Design review of a nanobody against a Chryseobacterium DUF6759 protein

The surface covered by the binder consisted of several strands, an adjoining loop and one side of a helix near the N-terminus. It belonged to a DUF6759 domain-containing protein from Chryseobacterium, and the sequence used may be only one domain of that protein. All structures and outcomes below were computed, with each predicted complex judged at its interface, and none was measured.

Target sequence: MNPAAQTEREYQALIKTYKPETTDVLNSLLNDSSNSPNVSVSVENKSNCNMVLTISGNNYFKKIPIAANKTGSAMVPKNQNYNLSGMLCNSVYQKTKYIAGSFSIKLSN

Starting nanobody sequence: QVQLQESGGGLVQPGGSLRLSCAASGTISSFSYLGWYRQAPGKERELVASIGSFNITNYAESVEGRFTISRDNVKNTLYLQMNSLKPEDTAMYYCRDLERDSWGQGTQVTVSS

Structure prediction before any mutation:
Amino acid sequence: MNPAAQTEREYQALIKTYKPETTDVLNSLLNDSSNSPNVSVSVENKSNCNMVLTISGNNYFKKIPIAANKTGSAMVPKNQNYNLSGMLCNSVYQKTKYIAGSFSIKLSN
Amino acid sequence: QVQLQESGGGLVQPGGSLRLSCAASGTISSFSYLGWYRQAPGKERELVASIGSFNITNYAESVEGRFTISRDNVKNTLYLQMNSLKPEDTAMYYCRDLERDSWGQGTQVTVSS
């Protein structure tokens, strides 16, 4: 099974139980809370394939299903390094990022 | 649920090598996200290395180039090859399934002359 097909299978399984954090992210962006321990991460999937984005830190792990041409987001504890990884169709994406404030990124292959 | 058991720790001289193993009782797959953590006395547990979907790996800066994480999904086993060991690598090493938040019991690595 090729990487895109394996990813689609994982995506379909994950969306059955996934609880979006959209409200929490929106509240964070709309409120002036410099003392919040968490910040938002938003990732736009600019591909025609569904993807599963993994965000991992020292004490944080989350898989986010992101449909083709859509944006996924999550709240993460601030002031630590994160590894963001996943398959963008048949291409590997990985980035290590120190996140101290709200962060967004667009992924294209 | 996955149960995890580490082995392969021990006493080794600086510059030496050890290979840690982590046996999983449940099936691990290409989608599993697994890692090795360590905890030295008086310090917080820290990530050493992780391996995720499609064998995408990540390493702590302090071990990059010296340690290699790998897995065998047929044997349901996670490995950590530790080369060029230093006294500061002395710690209890834990295997973790990050998605299920499952931990092994740990195996001690001591690097001392």
């Amino acid at each position: 099974m090729n990487p895109a097909a394996q990813t689609e299978r994982e995506y379909q399984a994950l969306i059955k139980t996934y609880k979006p954090e959209t409200t929490d992210v929106l509240n964070s962006l709309l409120n002036d809370s410099s003392n919040s321990p968490n910040v938002s991460v938003s990732v736009e999937n600019k591909s025609n394939c569904n993807m599963v984005l993994t965000i991992s830190g020292n004490n944080y792990f989350k898989k986010i299903p992101i449909a083709a041409n859509k944006t996924g987001s999550a709240m993460v504890p601030k002031n630590q390094n994160y590894n963001l990884s996943g398959m963008l169709c048949n291409s590997v994406y990985q980035k290590t990022k120190y996140i101290a404030g709200s962060f967004s990124i667009k992924l294209s292959n | 649920q996955v149960q995890l058991q580490e082995s392969g720790g021990g006493l080794v001289q600086p510059g030496g090598s050890l290979r840690l193993s982590c046996a999983a009782s449940g099936t691990i797959s290409s989608f599993s996200y697994l890692g090795w953590y360590r905890q030295a006395p008086g310090k917080e547990r820290e990530l050493v290395a992780s391996i995720g979907s499609f064998n995408i790996t990540n390493y702590a800066e302090s071990v990059e180039g010296r340690f290699t994480i790998s897995r065998d999904n047929v044997k349901n086993t996670l490995y950590l090859q530790m080369n060029s060991l230093k006294p500061e690598d002395t710690a209890m090493y834990y295997c973790r399934d990050l998605e299920r938040d499952s931990w092994g019991q740990g195996t001690q690595v001591t690097v001392s002359s």

Residues are numbered sequentially along each chain, without an antibody numbering scheme. Each round mutated the best design so far, called the incumbent, and was compared with it.

The first round changed phenylalanine 31 to serine in CDR1, which was predicted to leave binding about the same. The ring had rested against Gln6 and Glu10 on the target's helix. Serine gave up those contacts but kept the backbone hydrogen bond to target Lys63, which needs no particular side chain. Elsewhere, binder Asn58 gained a hydrogen bond to target Asn83, and binder Ile56 lost touch with target Gln94. The starting design remained the incumbent.

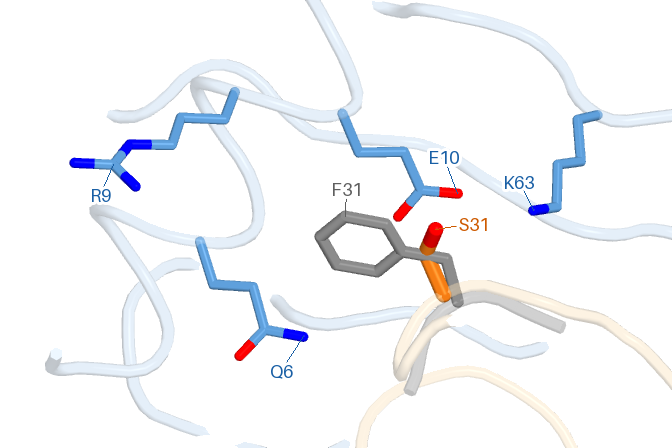
Phenylalanine 31 to serine beside target Gln6, Glu10 and Lys63, with the old side chain gray, the new one orange and target residues blue. In every panel, a dashed line is a polar contact in that particular model; the text follows the consensus of the predictions, so the two can differ.

Once glutamate 99 in CDR3 was changed to arginine, the predicted grip became far looser. The glutamate had lain against target Phe61 and formed a salt bridge with target Lys63, whereas the mutant could not be placed reliably on the target. Putting a positive charge opposite the lysine probably turned attraction into repulsion.

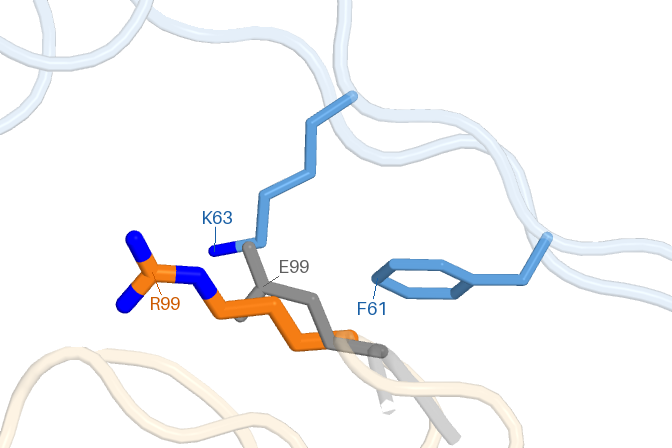
Glutamate 99 to arginine, with target Phe61 and Lys63.

The binder with asparagine 58 to phenylalanine in CDR2 and leucine 98 to lysine in CDR3 fell far below the incumbent in predicted binding. The asparagine had contacted target Asn83 and the leucine target Phe61, but the double mutant had no dependable binding geometry. A charge may have been unwelcome against the aromatic ring, although the two mutations were not separated.

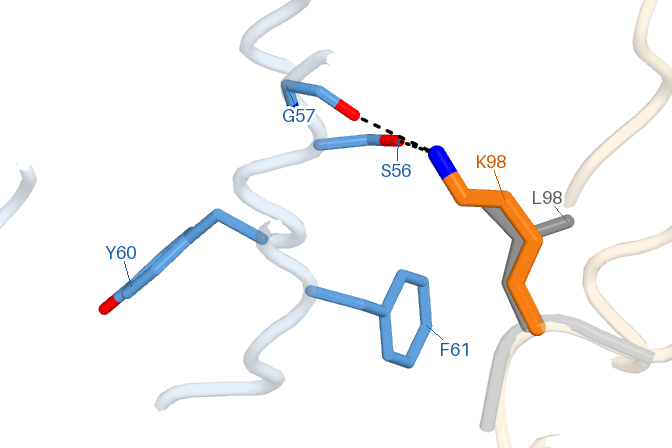
Leucine 98 to lysine, with target Ser56, Gly57, Tyr60 and Phe61.

The next round paired phenylalanine 31 to tryptophan with asparagine 58 to histidine, and predicted binding hardly changed. Tryptophan kept the earlier contacts and also reached target Arg9, while histidine met target Asn83 as asparagine had. The wider coverage of the helix brought no net benefit in this pair, and neither mutation was kept.

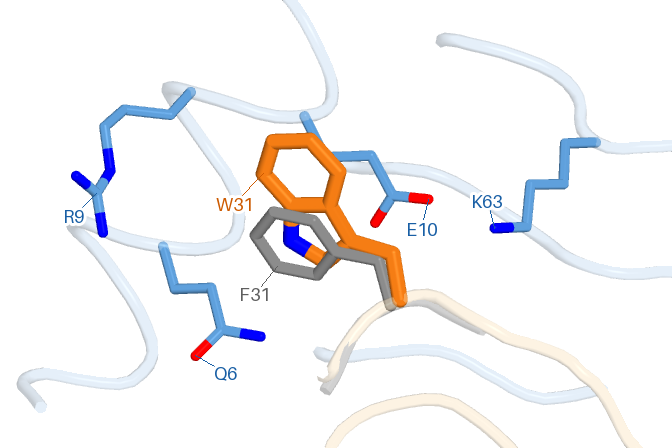
Phenylalanine 31 to tryptophan, with target Gln6, Arg9, Glu10 and Lys63.

With glutamate 99 changed to aspartate, the binder was predicted to hold the target more tightly. Aspartate preserved the salt bridge to target Lys63, though it no longer lay against target Phe61. Being one carbon shorter, it may have had less flexibility to lose in forming the ion pair. This design became the incumbent.

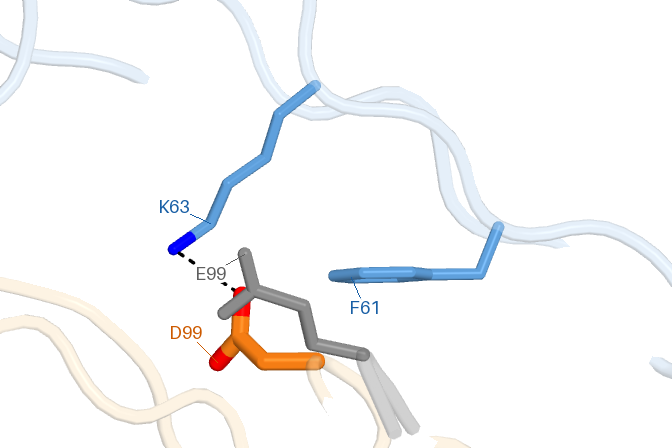
Glutamate 99 to aspartate, with target Phe61 and Lys63.

The binder with asparagine 58 to tyrosine and leucine 98 to methionine was predicted to outbind the incumbent. The new side chains kept the old partners, target Asn83 and Phe61 respectively. Around them, binder Tyr33 gained a hydrogen bond to target Ser85 and binder Asp99 settled against Phe61, suggesting a better fit across the strands. This round alone could not divide the credit, and both mutations were carried forward.

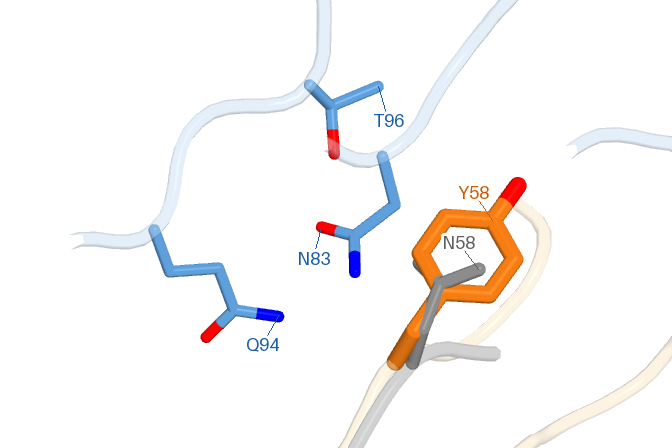
Asparagine 58 to tyrosine, with target Asn83, Gln94 and Thr96.

Changing aspartate 99 to serine made predicted binding far worse. The salt bridge to target Lys63 disappeared, and serine only grazed that residue and target Phe61. A small, neutral hydroxyl appeared to be a poor substitute for a carboxylate.

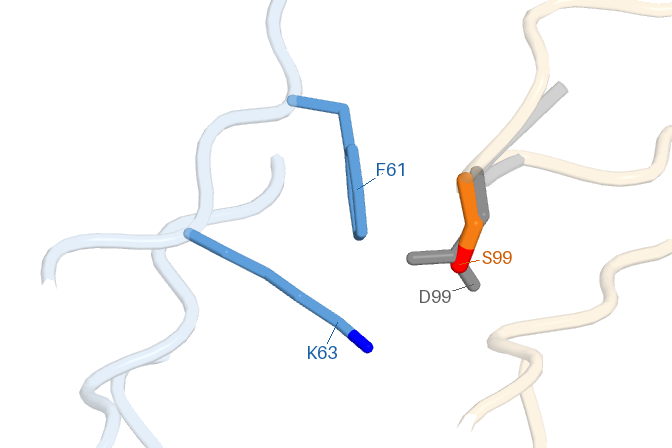
Aspartate 99 to serine, with target Phe61 and Lys63.

When aspartate 99 was changed to leucine, the modelled grip was far weaker than the incumbent's. No trustworthy placement of the binder emerged. Leucine is close to aspartate in shape and might have suited target Phe61, but it offered no charge to target Lys63, which was the likely problem.

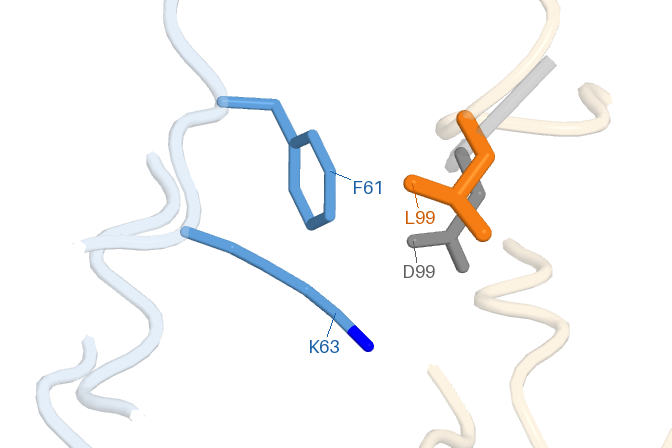
Aspartate 99 to leucine, with target Phe61 and Lys63.

The binder with phenylalanine 54 to tyrosine in CDR2 underperformed the incumbent in the prediction. The ring still sat against target Pro3, Gln6 and Met87, and the mutant added hydrogen bonds to the target's Thr7 side chain and the backbone of Pro3 and Thr7. The contacts alone did not explain the decline. Possibly those bonds failed to repay the cost of stripping water from the hydroxyl.

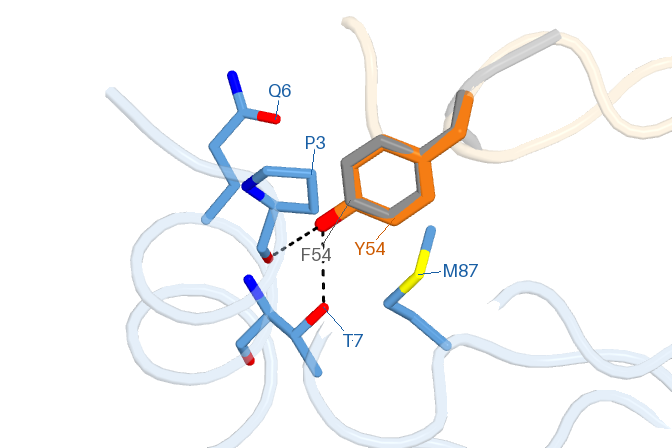
Phenylalanine 54 to tyrosine, with target Pro3, Gln6, Thr7 and Met87.

The following round changed arginine 96 to lysine in CDR3, which worsened predicted binding. Arginine had only brushed target Phe61, and lysine made no lasting contact with the target. So small a difference explained little, though arginine may have helped support the binder's own loop.

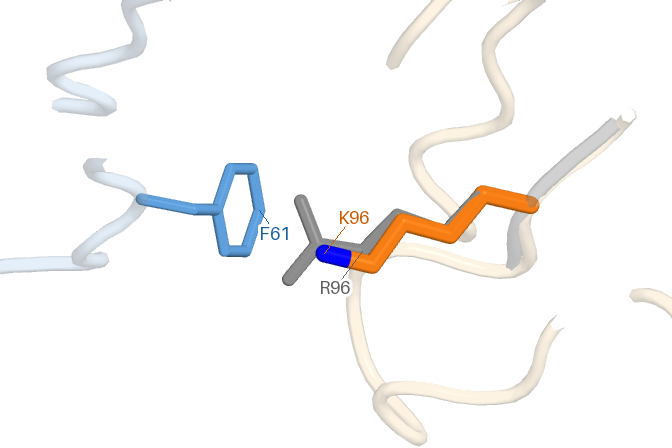
Arginine 96 to lysine, with target Phe61.

Once isoleucine 56 was changed to valine and tyrosine 58 to aspartate, both in CDR2, the expected hold on the target was far looser. Valine kept isoleucine's contact with target Gln94 but lost target Val92, while aspartate stayed beside target Asn83. The binder also shifted on the target, and its Asp99 came away from target Phe61. Shrinking both side chains may have left this edge poorly supported, but neither could be blamed alone.

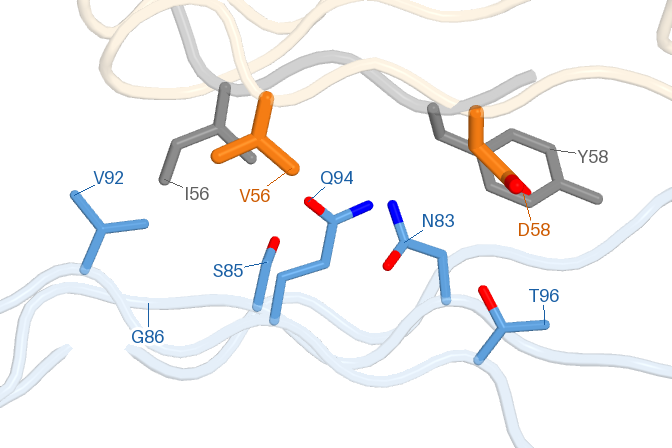
Isoleucine 56 to valine and tyrosine 58 to aspartate, with target Asn83, Val92 and Gln94.

The binder with aspartate 99 to alanine was predicted to bind far less well than the incumbent. Alanine lost the salt bridge to target Lys63 and scarcely reached target Phe61, and binder Tyr33 lost its hydrogen bond to target Ser85. Together with the serine, leucine and arginine results, this pointed to negative charge as the main requirement at position 99.

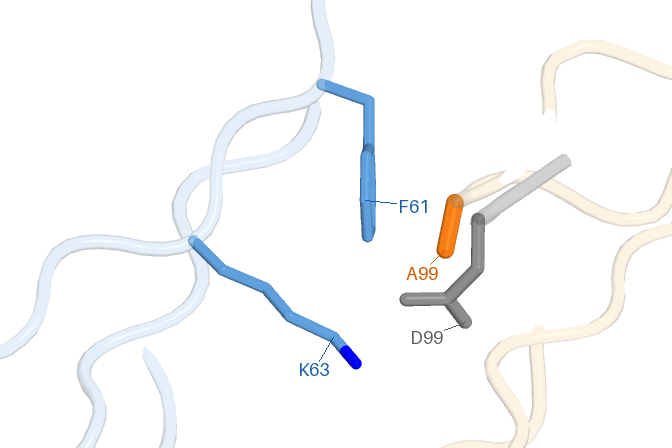
Aspartate 99 to alanine, with target Phe61 and Lys63.

Mutating serine 30 to asparagine in CDR1 weakened predicted binding. Serine had made glancing contact with target Gln6, and asparagine found no consistent partner. The contacts gave no clear reason for the decline.

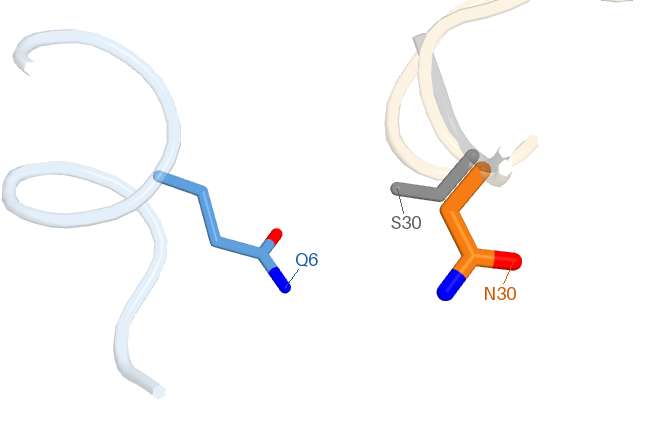
Serine 30 to asparagine, with target Gln6.

After methionine 98 was changed back to leucine, the computed grip was far looser. Leucine still met target Phe61, but the hydrogen bond from binder Tyr33 to target Ser85 and the contact between binder Asp99 and Phe61 both vanished. These were the interactions gained when methionine and Tyr58 arrived together. Since Tyr58 was still present, the reversal showed that methionine mattered in this design, perhaps because its unbranched chain let the neighbors seat properly.

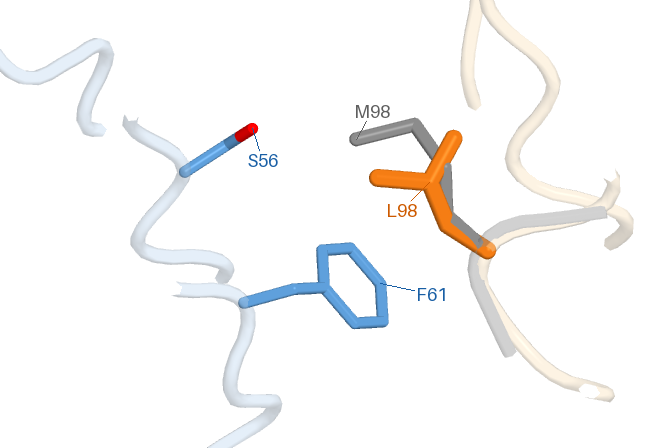
Methionine 98 to leucine, with target Ser56 and Phe61.

The binder with methionine 98 to phenylalanine fell short of the incumbent in predicted binding. The new ring contacted target Phe61, and binder Ser53 gained a hydrogen bond to target Glu10, but binder Tyr33 and Asp99 lost the same interactions as with leucine. Hydrophobicity alone seemed insufficient here, and methionine's flexibility remained a plausible advantage.

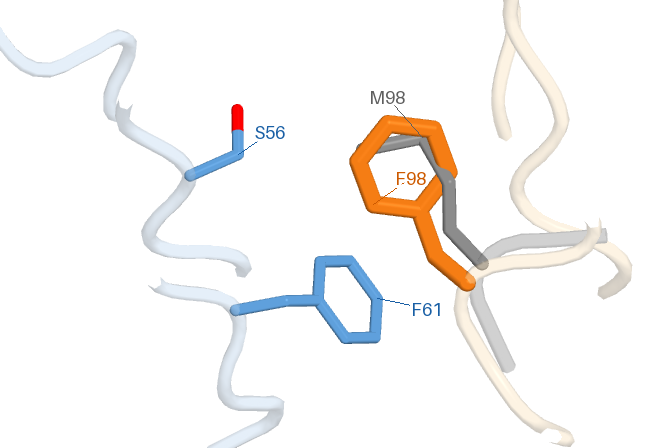
Methionine 98 to phenylalanine, with target Ser56 and Phe61.

Changing threonine 57 to alanine in CDR2 left predicted binding about where it was. Both residues hydrogen-bonded to target Gln94 through the binder's backbone, which probably explained why trimming the side chain mattered so little. The incumbent kept its threonine.

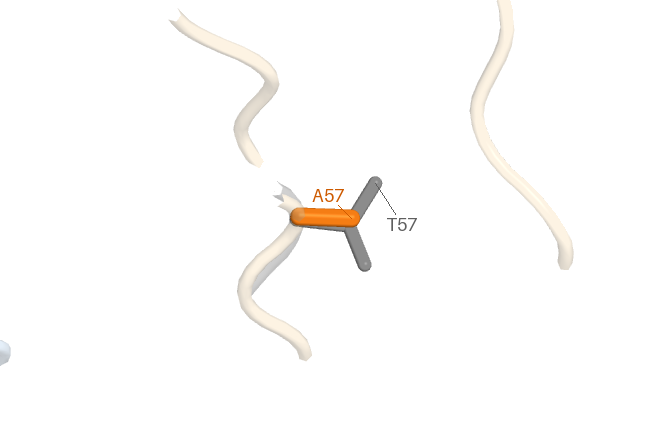
Threonine 57 to alanine, with no target residue close enough to be drawn.

With serine 30 changed to isoleucine and tyrosine 33 to arginine, both in CDR1, the binder was predicted to grip far more loosely. Its position on the target became uncertain. Serine had been peripheral, whereas tyrosine had lain against target Thr54, Phe61 and Lys63 and hydrogen-bonded to target Ser85. Replacing that ring with a positive charge near Lys63 was the likelier cause, but isoleucine could also have contributed.

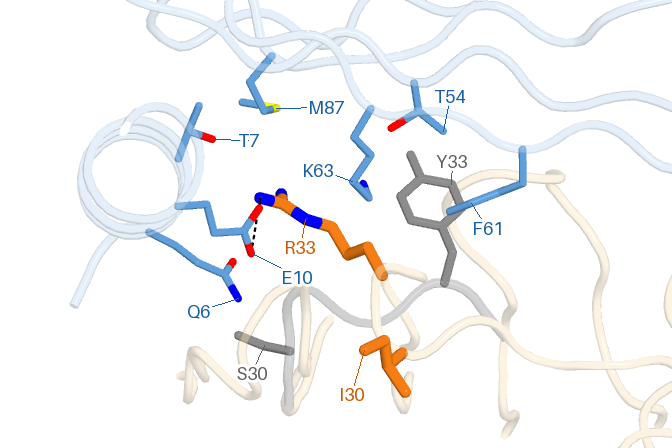
Tyrosine 33 to arginine and serine 30 to isoleucine, with target Gln6, Thr54, Phe61 and Lys63.

The binder with phenylalanine 31 to methionine outbound the incumbent in the prediction. Methionine kept the contacts with target Gln6 and Glu10 and the backbone hydrogen bond to target Lys63. Binder Ile56 gained contact with target Ser85, while binder Asp99 came close to the like charge of Glu10, a potential cost. A flexible side chain may have followed the helix better than a ring while covering more of it than serine. This became the incumbent.

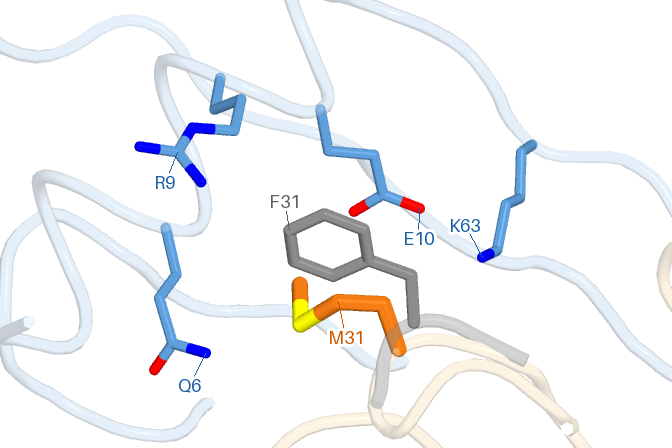
Phenylalanine 31 to methionine, with target Gln6, Glu10 and Lys63.

Another round combined methionine 31 to tyrosine with phenylalanine 54 to leucine, which made predicted binding far worse. Tyrosine kept methionine's contacts and added target Arg9, and leucine retained target Pro3, Gln6 and Met87. However, binder Ile56 pulled away from target Ser85 and Gln94. The pair may have altered how CDR2 sat on the strands, though the individual effects were unresolved.

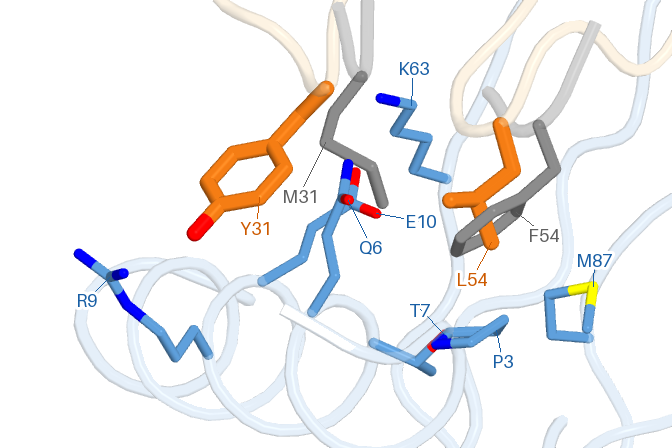
Methionine 31 to tyrosine and phenylalanine 54 to leucine, with target Pro3, Gln6, Arg9, Glu10 and Met87.

The best design overall carried phenylalanine 31 to methionine, asparagine 58 to tyrosine, leucine 98 to methionine and glutamate 99 to aspartate. It was predicted to bind far better than the starting nanobody, and its interface was modelled with confidence. Framework Leu47 also took part, resting on target Gly57 and making a backbone hydrogen bond to the target's Asn58.

Final nanobody sequence: QVQLQESGGGLVQPGGSLRLSCAASGTISSMSYLGWYRQAPGKERELVASIGSFNITYYAESVEGRFTISRDNVKNTLYLQMNSLKPEDTAMYYCRDMDRDSWGQGTQVTVSS

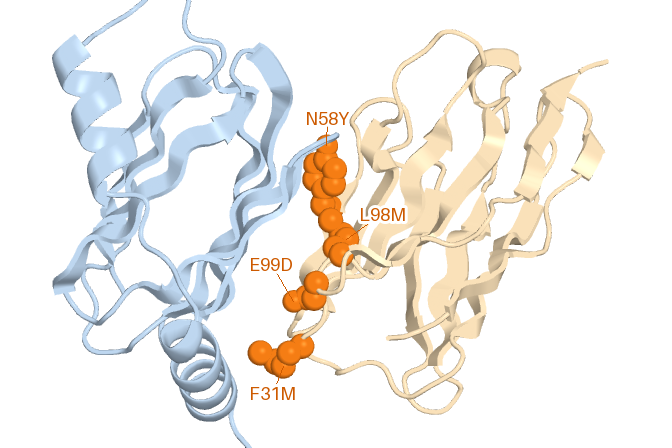
The final complex, with the target pale blue, the binder pale orange and the side chains that differ from the start as orange spheres.

The predictions most clearly favored an acidic residue at binder position 99 facing target Lys63, with aspartate ahead of glutamate and neutral or positive replacements far behind. Next to it, they favored methionine at 98 against target Phe61 over leucine or phenylalanine. Toward the target's helix, they preferred methionine at 31 and phenylalanine at 54, where extra hydrogen bonds from tyrosine did not help.

Across the strands, the favored design had Tyr33 reaching target Ser85, Ile56 covering target Val92 and Gln94, and Tyr58 beside target Asn83, although these positions were varied only in pairs. Binder position 57 worked through its backbone and tolerated alanine, while Ser30 and Arg96 were best left alone despite their faint contacts. Overall, the predictions favored preserving the salt bridge and fitting flexible nonpolar side chains nearby, and argued against adding positive charge near target Lys63 and Phe61 or shrinking binder positions 56 and 58 together.